Designing an antibody Fv against a Flavihumibacter Zn-ribbon protein

The target is a DUF2116 family Zn-ribbon domain-containing protein from Flavihumibacter.

Target sequence: METDKRYCLWCNALLKGRIDKKFCDDSCRNAFNNRRTGDEYNQVRNINHALVRNRRILATTLASGEDSKKVSREILLEQGFQFKYFTQYLSNDPLGPLCFCYDYGYIPLPDEYYLVVRKK

Starting Fv: VH: QVQLVQSGAEVKKPGASVKVSCKASGYTFTRAYMHWVRQAPGQGLEWMGRIDLYDGDTKYAPRLQDRVTMTRDTSTSTVYMELSSLRSEDTAVYYCARELNVRGYTYGDGDYWGQGTTVTVSS VL: DVVMTQSPLSLPVTLGQPASISCKSSQSLLNSRGSNDLNWFQQRPGQSPRRLIYKASIRASGVPDRFSGSGSGTDFTLKISRVEAEDVGVYYCMQDLQLPYTFGQGTRLEIK

Structure prediction before any mutation:
């Protein structure tokens, strides 16, 4: 029965020996661990890229010299804005928090709009 | 969806007081300044003052500072403007106007105005 | 107080023709962020005012693109590229740089 078989977590080869064995050898264990380390670094890099992208979108929204500007949620999403990534979170406002991506912020408004601002 | 509905017309004698209400709907009430602007017959617009609906902080035009009081009632989403010691010169249409304000962040787009309240001061 | 002076005070215009309104302030309206805190309002007969332009040149939502604002510092202009019948009313400039906020005297736009 397949429930009695155990497979290497890296190469999927059938394991023999102790029931707690997870890898064929040290080579497979090292490969598995190296990939996990790389995946963690990629996650941090991807979050950093999202924060930089968010800041650029907000800054571009105000590029005409405006102190603040009303913009729809849809327009921000079309530019690739990711609302869950910010560097600072303020307020327990019923419409949602005032969030900043570094020196630029976005404040929720009714009807799926946001007020984009420069940090004071 | 945001609406500002003001109380009805008032006729007053000189020396009396008037209290005009402005009821907001369709938006988070405390995330705003409420401004009051008046317009005498055939005349231009005069800014009277504003109240921060979050904390009740007020700023009044210096010419009216001794006679005007602005208050708010967050439980009814209503703002009040009271003008005392009325004179014939106070005959005007009184408007409330909402300006978004979240922690001092404001913008000029998205203002909403009440329909106006006529106050007539005559002997 | 910042004094706002409009010209002309009365502006008769033929339908379809352009219109231009000047507003001058007694002090610069340039704020510390490089924007001009100058607004234009329209008041149609029997109606509440509505904002047309803010920050001197930015149209408010729902305002037709035939309206445009320009200027900086102390000299500002509202232009209507082609006047329509619905544009009849009084136009006010207003500064919101410093308290008390102050309006111009108004310019009455009428169709000839």
């Amino acid at each position: 029965m397949e429930t009695d078989k155990r497979y290497c977590l890296w190469c999927n080869a059938l394991l023999k020996g102790r029931i707690d064995k997870k890898f064929c050898d040290d080579s497979c264990r090292n490969a598995f661990n190296n990939r996990r380390t790389g995946d963690e670094y990629n996650q941090v890099r991807n979050i950093n890229h999202a924060l930089v992208r968010n800041r650029r979108i907000l800054a571009t929204t105000l590029a005409s010299g405006e102190d603040s500007k009303k913009v729809s949620r849809e327009i921000l999403l079309e530019q690739g804005f990711q609302f869950k990534y910010f560097t600072q979170y303020l307020s327990n406002d019923p419409l949602g928090p005032l969030c900043f991506c570094y020196d630029y912020g976005y404040i929720p408004l009714p009807d799926e709009y946001y007020l984009v601002v420069r940090k004071k | 969806q945001v609406q500002l509905v003001q109380s009805g017309a008032e006729v007053k004698k000189p020396g009396a007081s008037v209290k005009v209400s402005c009821k907001a709907s369709g938006y988070t009430f405390t995330r705003a300044y409420m401004h009051w602007v008046r317009q005498a017959p055939g005349q231009g617009l005069e800014w009277m003052g504003r109240i921060d609906l979050y904390d009740g902080d007020t700023k009044y035009a210096p010419r009216l500072q001794d006679r005007v009081t602005m208050t708010r009632d967050t439980s009814t989403s209503t703002v009040y403007m009271e003008l005392s010691s009325l004179r014939s010169e106070d005959t005007a249409v009184y408007y409330c106007a909402r300006e978004l304000n979240v922690r001092g962040y404001t913008y000029g787009d998205g203002d909403y105005w009440g329909q106006g309240t006529t106050v007539t001061v005559s002997s | 107080d910042v004094v706002m002076t409009q010209s002309p005070l009365s502006l008769p215009v033929t339908l379809g023709q352009p219109a231009s309104i000047s507003c001058k302030s007694s002090q610069s309206l340039l704020n510390s962020r490089g924007s001009n805190d100058l607004n234009w309002f329209q008041q149609r007969p029997g109606q509440s005012p509505r904002r047309l332009i803010y920050k001197a040149s930015i149209r408010a939502s729902g305002v037709p693109d035939r309206f445009s604002g320009s200027g900086s510092g102390t000299d500002f202009t509202l232009k209507i590229s082609r006047v329509e019948a619905e544009d009849v009313g009084v136009y006010y400039c207003m500064q919101d740089l410093q308290l008390p906020y102050t309006f111009g005297q108004g310019t009455r736009l009428e169709i000839k």

Every structure and binding outcome here is a computational prediction, and none comes from an experiment.

The first variant carries H:L100F in CDR-H3 and is a far better predicted binder than the start. (H: and L: mark the binder's heavy and light chains, unprefixed residues are the target's, and each chain is numbered sequentially.) The leucine rests against Leu109, while the phenylalanine reaches Leu115 as well, so the larger ring probably covers these nonpolar strand residues more fully. Elsewhere, H:Arg103 gains a hydrogen bond to Asn92 and H:Tyr107 leaves Lys70. This variant becomes the running best.

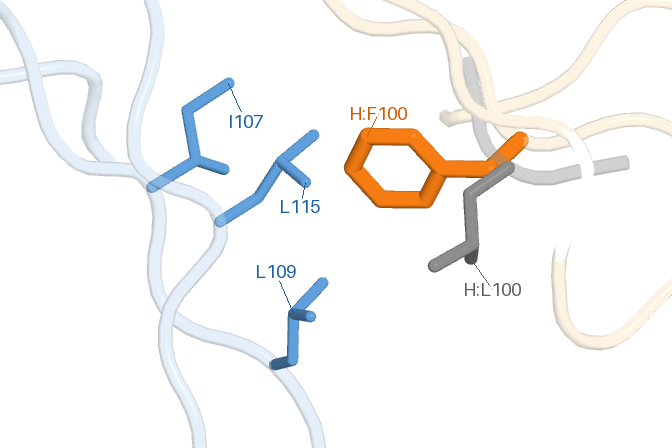
H:L100F beside target Ile107, Leu109 and Leu115, with the old side chain gray, the new one orange and target residues blue. Here and below, any dashes link polar atoms that lie close in one sampled model; some don't hold up in repeat predictions, and the text doesn't count them.

Combining H:T28F, H:Y105E, L:S35K and L:K55H gives a far poorer predicted binder than the running best. The variant cannot be placed reliably on the target, so only the old contacts offer clues. H:Thr28 and L:Ser35 merely graze the surface, but L:Lys55 in CDR-L2 forms a salt bridge with Asp67, and H:Tyr105 in CDR-H3 lies against Leu98, Phe100, Ile107 and Val117 of the target. Weakening the charge pair or putting a carboxylate on that greasy patch could be costly, though no single edit can be blamed. All are dropped.

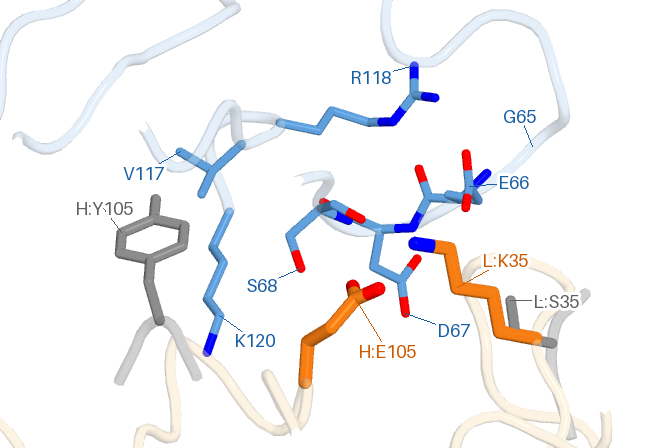
H:Y105E and L:S35K laid onto the earlier pose, near target Gly65, Asp67, Val117 and Lys120.

With H:R103Y in CDR-H3, the Fv is a much poorer predicted binder. The arginine touches Leu90 and hydrogen-bonds to Asn92. A rigid ring may be unable to follow that flexible side chain in these surroundings, but there is no dependable model of the complex to confirm it. The running best is unchanged.

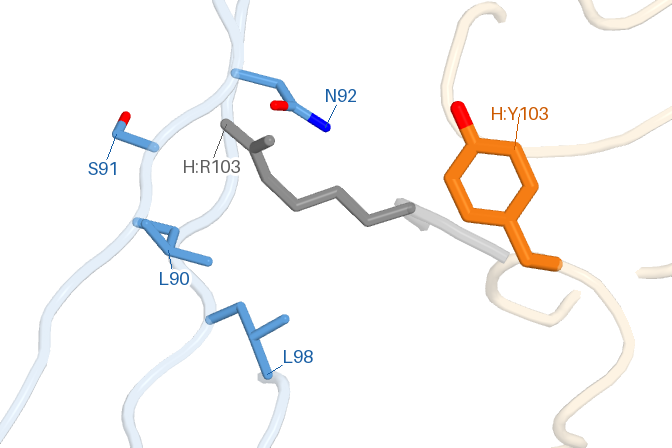
H:R103Y laid onto the earlier pose, with target Leu90, Ser91, Asn92 and Leu98.

The edit H:Y54E in CDR-H2 makes a poorer predicted binder and is not kept. The tyrosine leans on Asn92, whereas the glutamate finds no lasting partner, and H:Arg103 also loses its bond to Asn92. Gains elsewhere, including a salt bridge from H:Arg31 to Asp93, apparently do not compensate. An acid may also be ill suited to a target loop that carries Asp93.

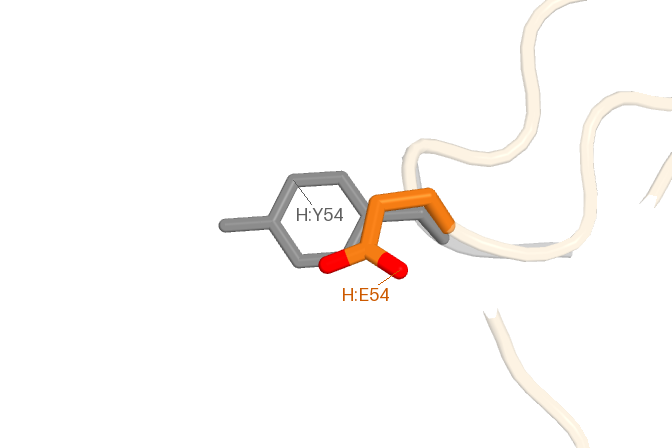
H:Y54E with the old binder laid onto the new pose and no target residue close enough to draw.

The variant with H:Y105F in CDR-H3 is a poorer predicted binder. Phenylalanine keeps most of the ring's packing but has no hydroxyl to bond to the backbone of Lys120. The hydrogen bonds from H:Arg103 to Asn92 and from L:Arg33 to the Lys119 backbone disappear too. This suggests that the site rewards a polar anchor as well as a ring, and the tyrosine stays.

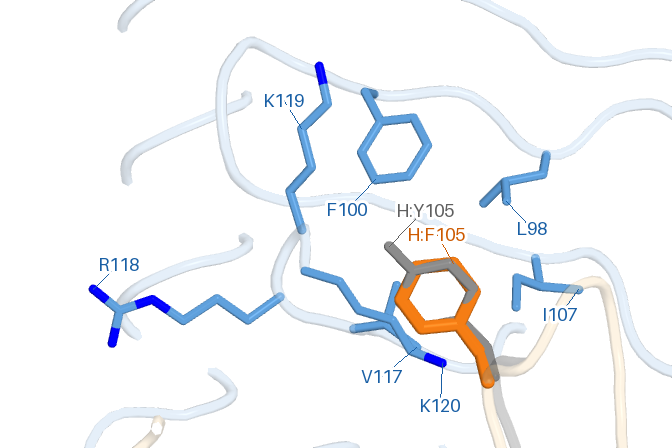
H:Y105F among target Leu98, Phe100, Ile107, Val117 and Lys120.

In CDR-L1, L:R33Y yields a far poorer predicted binder, whose position on the target is uncertain. The arginine pairs with Asp67 and bonds to the Lys119 backbone, although it sits near the similarly charged Arg118. Tyrosine removes the attraction along with the possible repulsion, and the attraction seems to matter more. The arginine is retained.

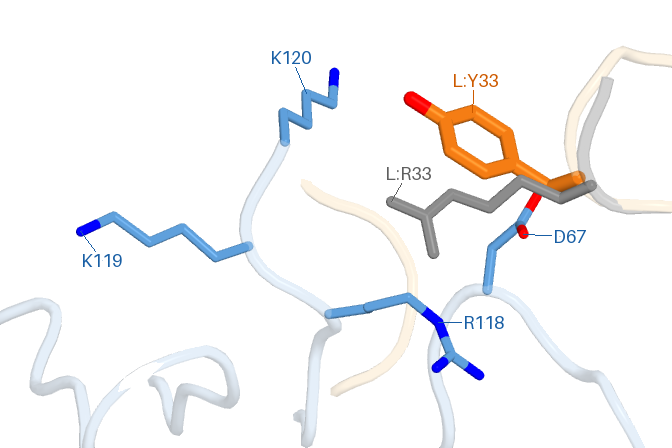
L:R33Y laid onto the earlier pose, near target Asp67, Arg118, Lys119 and Lys120.

Together, H:R31N, H:Y54K, H:N101T and H:R103Y produce a better predicted binder, and all four enter the running best. Where H:Arg103 reaches only Leu90 and Asn92, H:Tyr103 hydrogen-bonds to the backbones of Leu90, Asn92, Asp93 and Gly96 and nestles against Pro97, Leu98 and Ile107. Tyrosine suits such a site, with polar backbone groups beside nonpolar side chains. In CDR-H1, H:Asn31 bonds to Asp93, replacing the arginine's contacts with Leu95 and the Pro108 backbone. H:Lys54 trades the old contact on Asn92 for a light touch on Asp93, and H:Thr101, like the asparagine before it, has no stable partner.

The neighbours shift too: H:Phe100 exchanges Leu115 for Leu95, and H:Tyr105 leaves target Leu98 and Phe100. Since H:R103Y alone is strongly unfavorable, its new fit probably depends on the accompanying edits, and the gain belongs to the set.

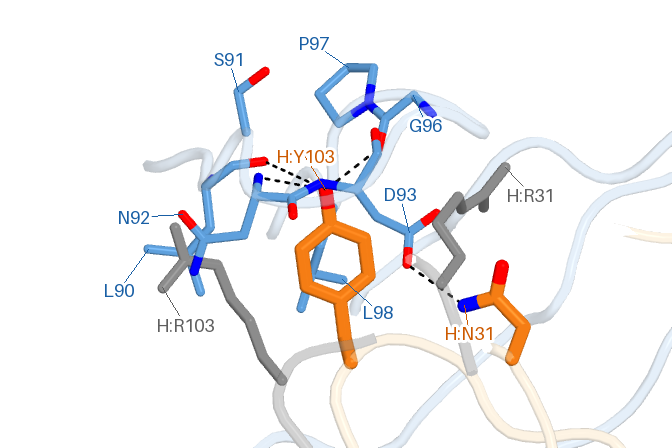
H:R103Y and H:R31N with target Leu90, Asn92, Asp93, Gly96, Pro97 and Leu98.

On this background, L:R33F gives a far poorer predicted binder and is discarded. The arginine still forms its salt bridge with Asp67, which an uncharged ring cannot supply. No trustworthy placement emerges, but the result agrees with the tyrosine variant in pointing to a preference for arginine here.

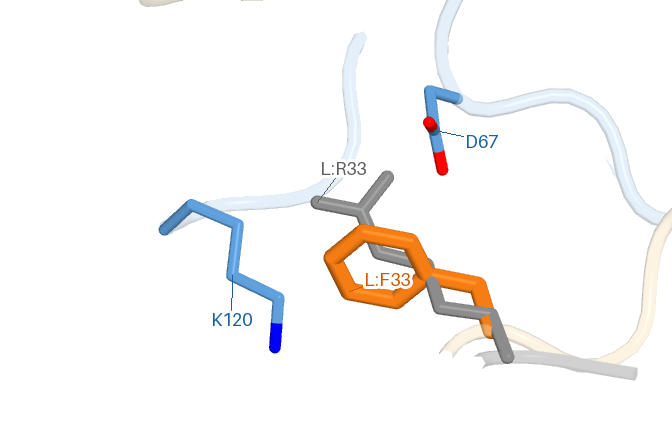
L:R33F laid onto the earlier pose, near target Asp67 and Lys120.

Introducing H:Y105R makes the Fv a much poorer predicted binder, with no well-defined complex. In the running best, the tyrosine lies on Val117 and Arg118 and bonds to the latter's backbone. Arginine would remove the ring and bring positive charge toward Arg118, Lys119 and Lys120, either of which could explain the loss. The edit is dropped.

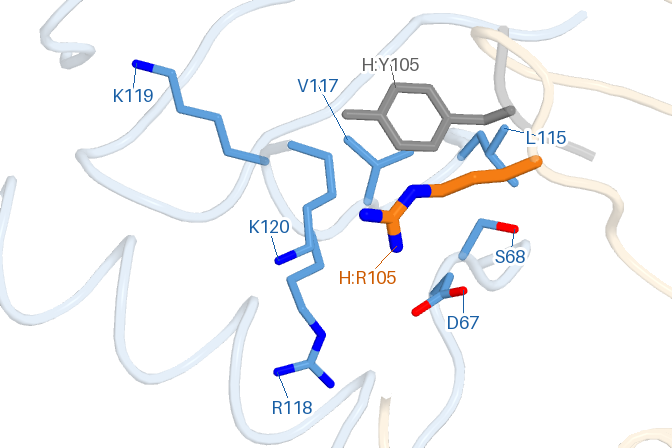
H:Y105R laid onto the earlier pose, with target Val117, Arg118, Lys119 and Lys120.

Applied to the current running best, H:Y105F gives a far poorer predicted binder. Removing just the hydroxyl now leaves the binding arrangement unresolved. With the ring covering less of the hydrophobic patch than before, the bond to the Arg118 backbone may carry more weight. Tyrosine again stays.

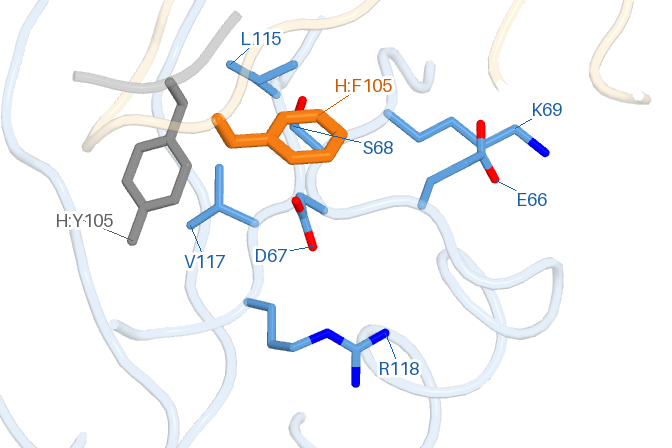
H:Y105F laid onto the earlier pose, near target Asp67, Ser68, Val117 and Arg118.

A variant bearing H:V102I, H:Y103L, L:R33N and L:Q98E is a far poorer predicted binder, and its contacts cannot be assigned. In the running best, H:Val102 fits against Asp93, Leu95 and Ile107, while L:Gln98 in CDR-L3 has no regular target contact. Losing the H:Tyr103 network and the L:Arg33 salt bridge are plausible causes, but the effects cannot be separated. None of these edits is kept.

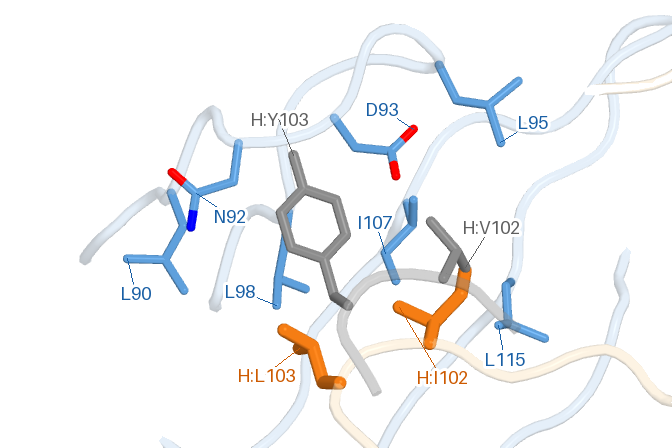
H:Y103L and H:V102I laid onto the earlier pose, with target Leu90, Asp93, Leu95, Leu98 and Ile107.

At the base of CDR-H3, H:D111L gives a better predicted binder, which becomes the running best. Neither aspartate nor leucine makes sustained contact with the target. Elsewhere, H:Asn31 gains packing against Leu95 and H:Tyr107 leaves Leu109. These changes do not clearly explain the result, and an indirect effect on loop shape is only a possibility.

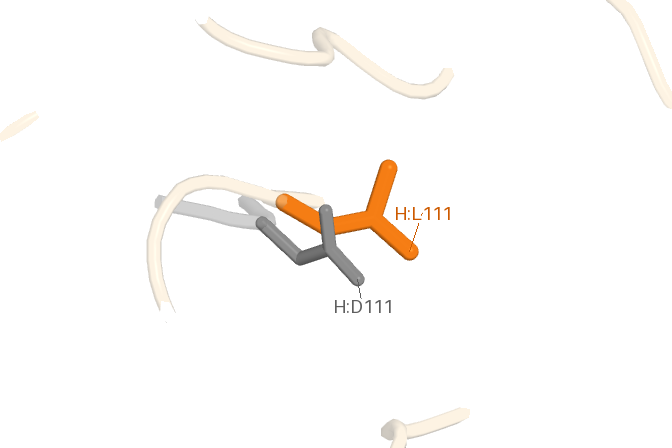
H:D111L, with no target residue close enough to draw.

The CDR-H2 edit H:K54L results in a far poorer predicted binder that cannot be positioned with any certainty. In the running best, the lysine now forms a salt bridge with Asp93. Leucine offers that carboxylate no partner, and the earlier glutamate result also fits a preference for positive charge. The lysine remains.

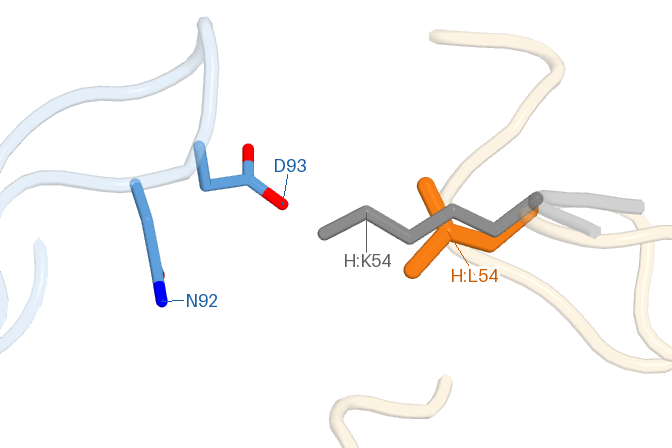
H:K54L laid onto the earlier pose, beside target Asn92 and Asp93.

Restoring the starting residue with H:Y103R makes a much poorer predicted binder. The arginine touches Leu90 and Leu98 and bonds to the Ser91 backbone, but it reproduces neither the tyrosine's backbone bonds nor its wider packing. This isolates the value of tyrosine in the present background, so it stays. The same two residues rank in opposite order earlier, showing how strongly an edit can depend on its context.

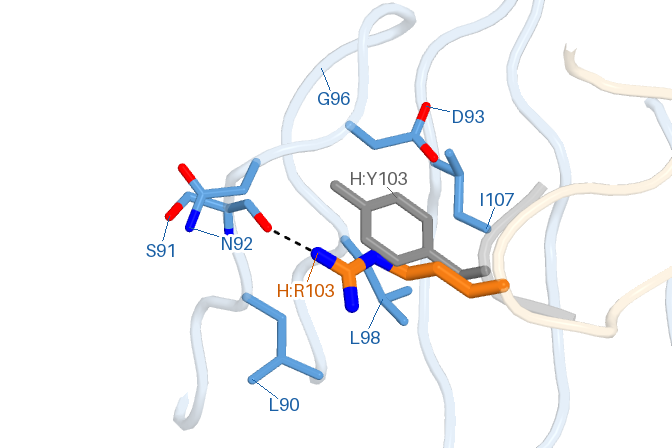
H:Y103R with target Leu90, Ser91, Asn92, Asp93, Gly96, Leu98 and Ile107.

The reversion H:F100L is a poorer predicted binder and is set aside. Phenylalanine spans Leu95 and Leu109, while the smaller leucine holds on to neither. Contacts from H:Asn31 to Leu95 and from H:Val102 to Asp93 also lapse, although H:Tyr107 regains Leu109. The ring's reach appears useful in both backgrounds.

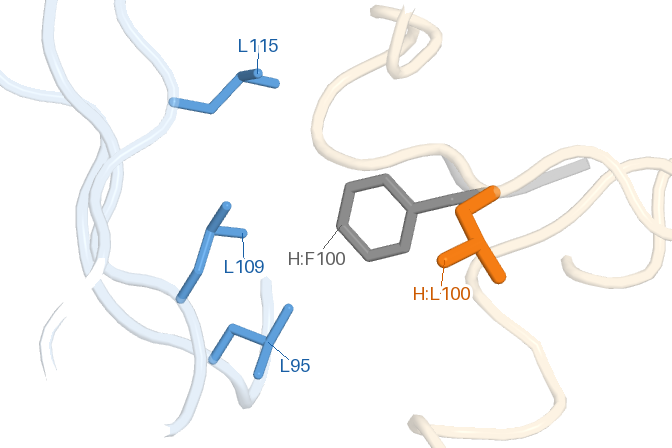
H:F100L beside target Leu95, Leu109 and Leu115.

The best design overall carries H:R31N, H:Y54K, H:L100F, H:N101T, H:R103Y and H:D111L, with the light chain unchanged. It is a far better predicted binder than the start, and its interface is modelled with confidence.

Final Fv: VH: QVQLVQSGAEVKKPGASVKVSCKASGYTFTNAYMHWVRQAPGQGLEWMGRIDLKDGDTKYAPRLQDRVTMTRDTSTSTVYMELSSLRSEDTAVYYCAREFTVYGYTYGDGLYWGQGTTVTVSS VL: DVVMTQSPLSLPVTLGQPASISCKSSQSLLNSRGSNDLNWFQQRPGQSPRRLIYKASIRASGVPDRFSGSGSGTDFTLKISRVEAEDVGVYYCMQDLQLPYTFGQGTRLEIK

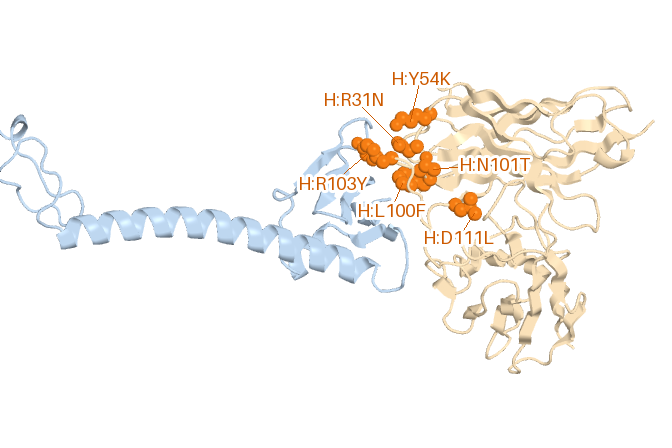
The whole final complex, with the target pale blue, the binder pale orange and side chains that differ from the start as orange spheres.

Against this target, the predictions favor an aromatic CDR-H3. H:Phe100 supplies a large nonpolar ring for Leu95 and Leu109, supported by H:Val102 on Ile107 and H:Tyr107 on Leu115. H:Tyr105, against Val117 and Lys120, is preferred to both phenylalanine and arginine. H:Tyr103 grips the stretch from Leu90 to Leu98, but is favored only in designs that also carry H:Asn31, H:Lys54 and H:Thr101.

Around that core, the predictions favor polar partners for Asp93, namely H:Asn31 and the positive H:Lys54, and prefer H:Leu111 to aspartate for reasons that remain unclear. They also favor keeping L:Arg33, although in the final model it bonds to the Lys119 backbone and lacks the Asp67 salt bridge. The changes to avoid are shrinking H:Phe100, replacing H:Tyr103 or H:Tyr105, putting an acid or leucine in place of H:Lys54, and exchanging L:Arg33 for an aromatic ring.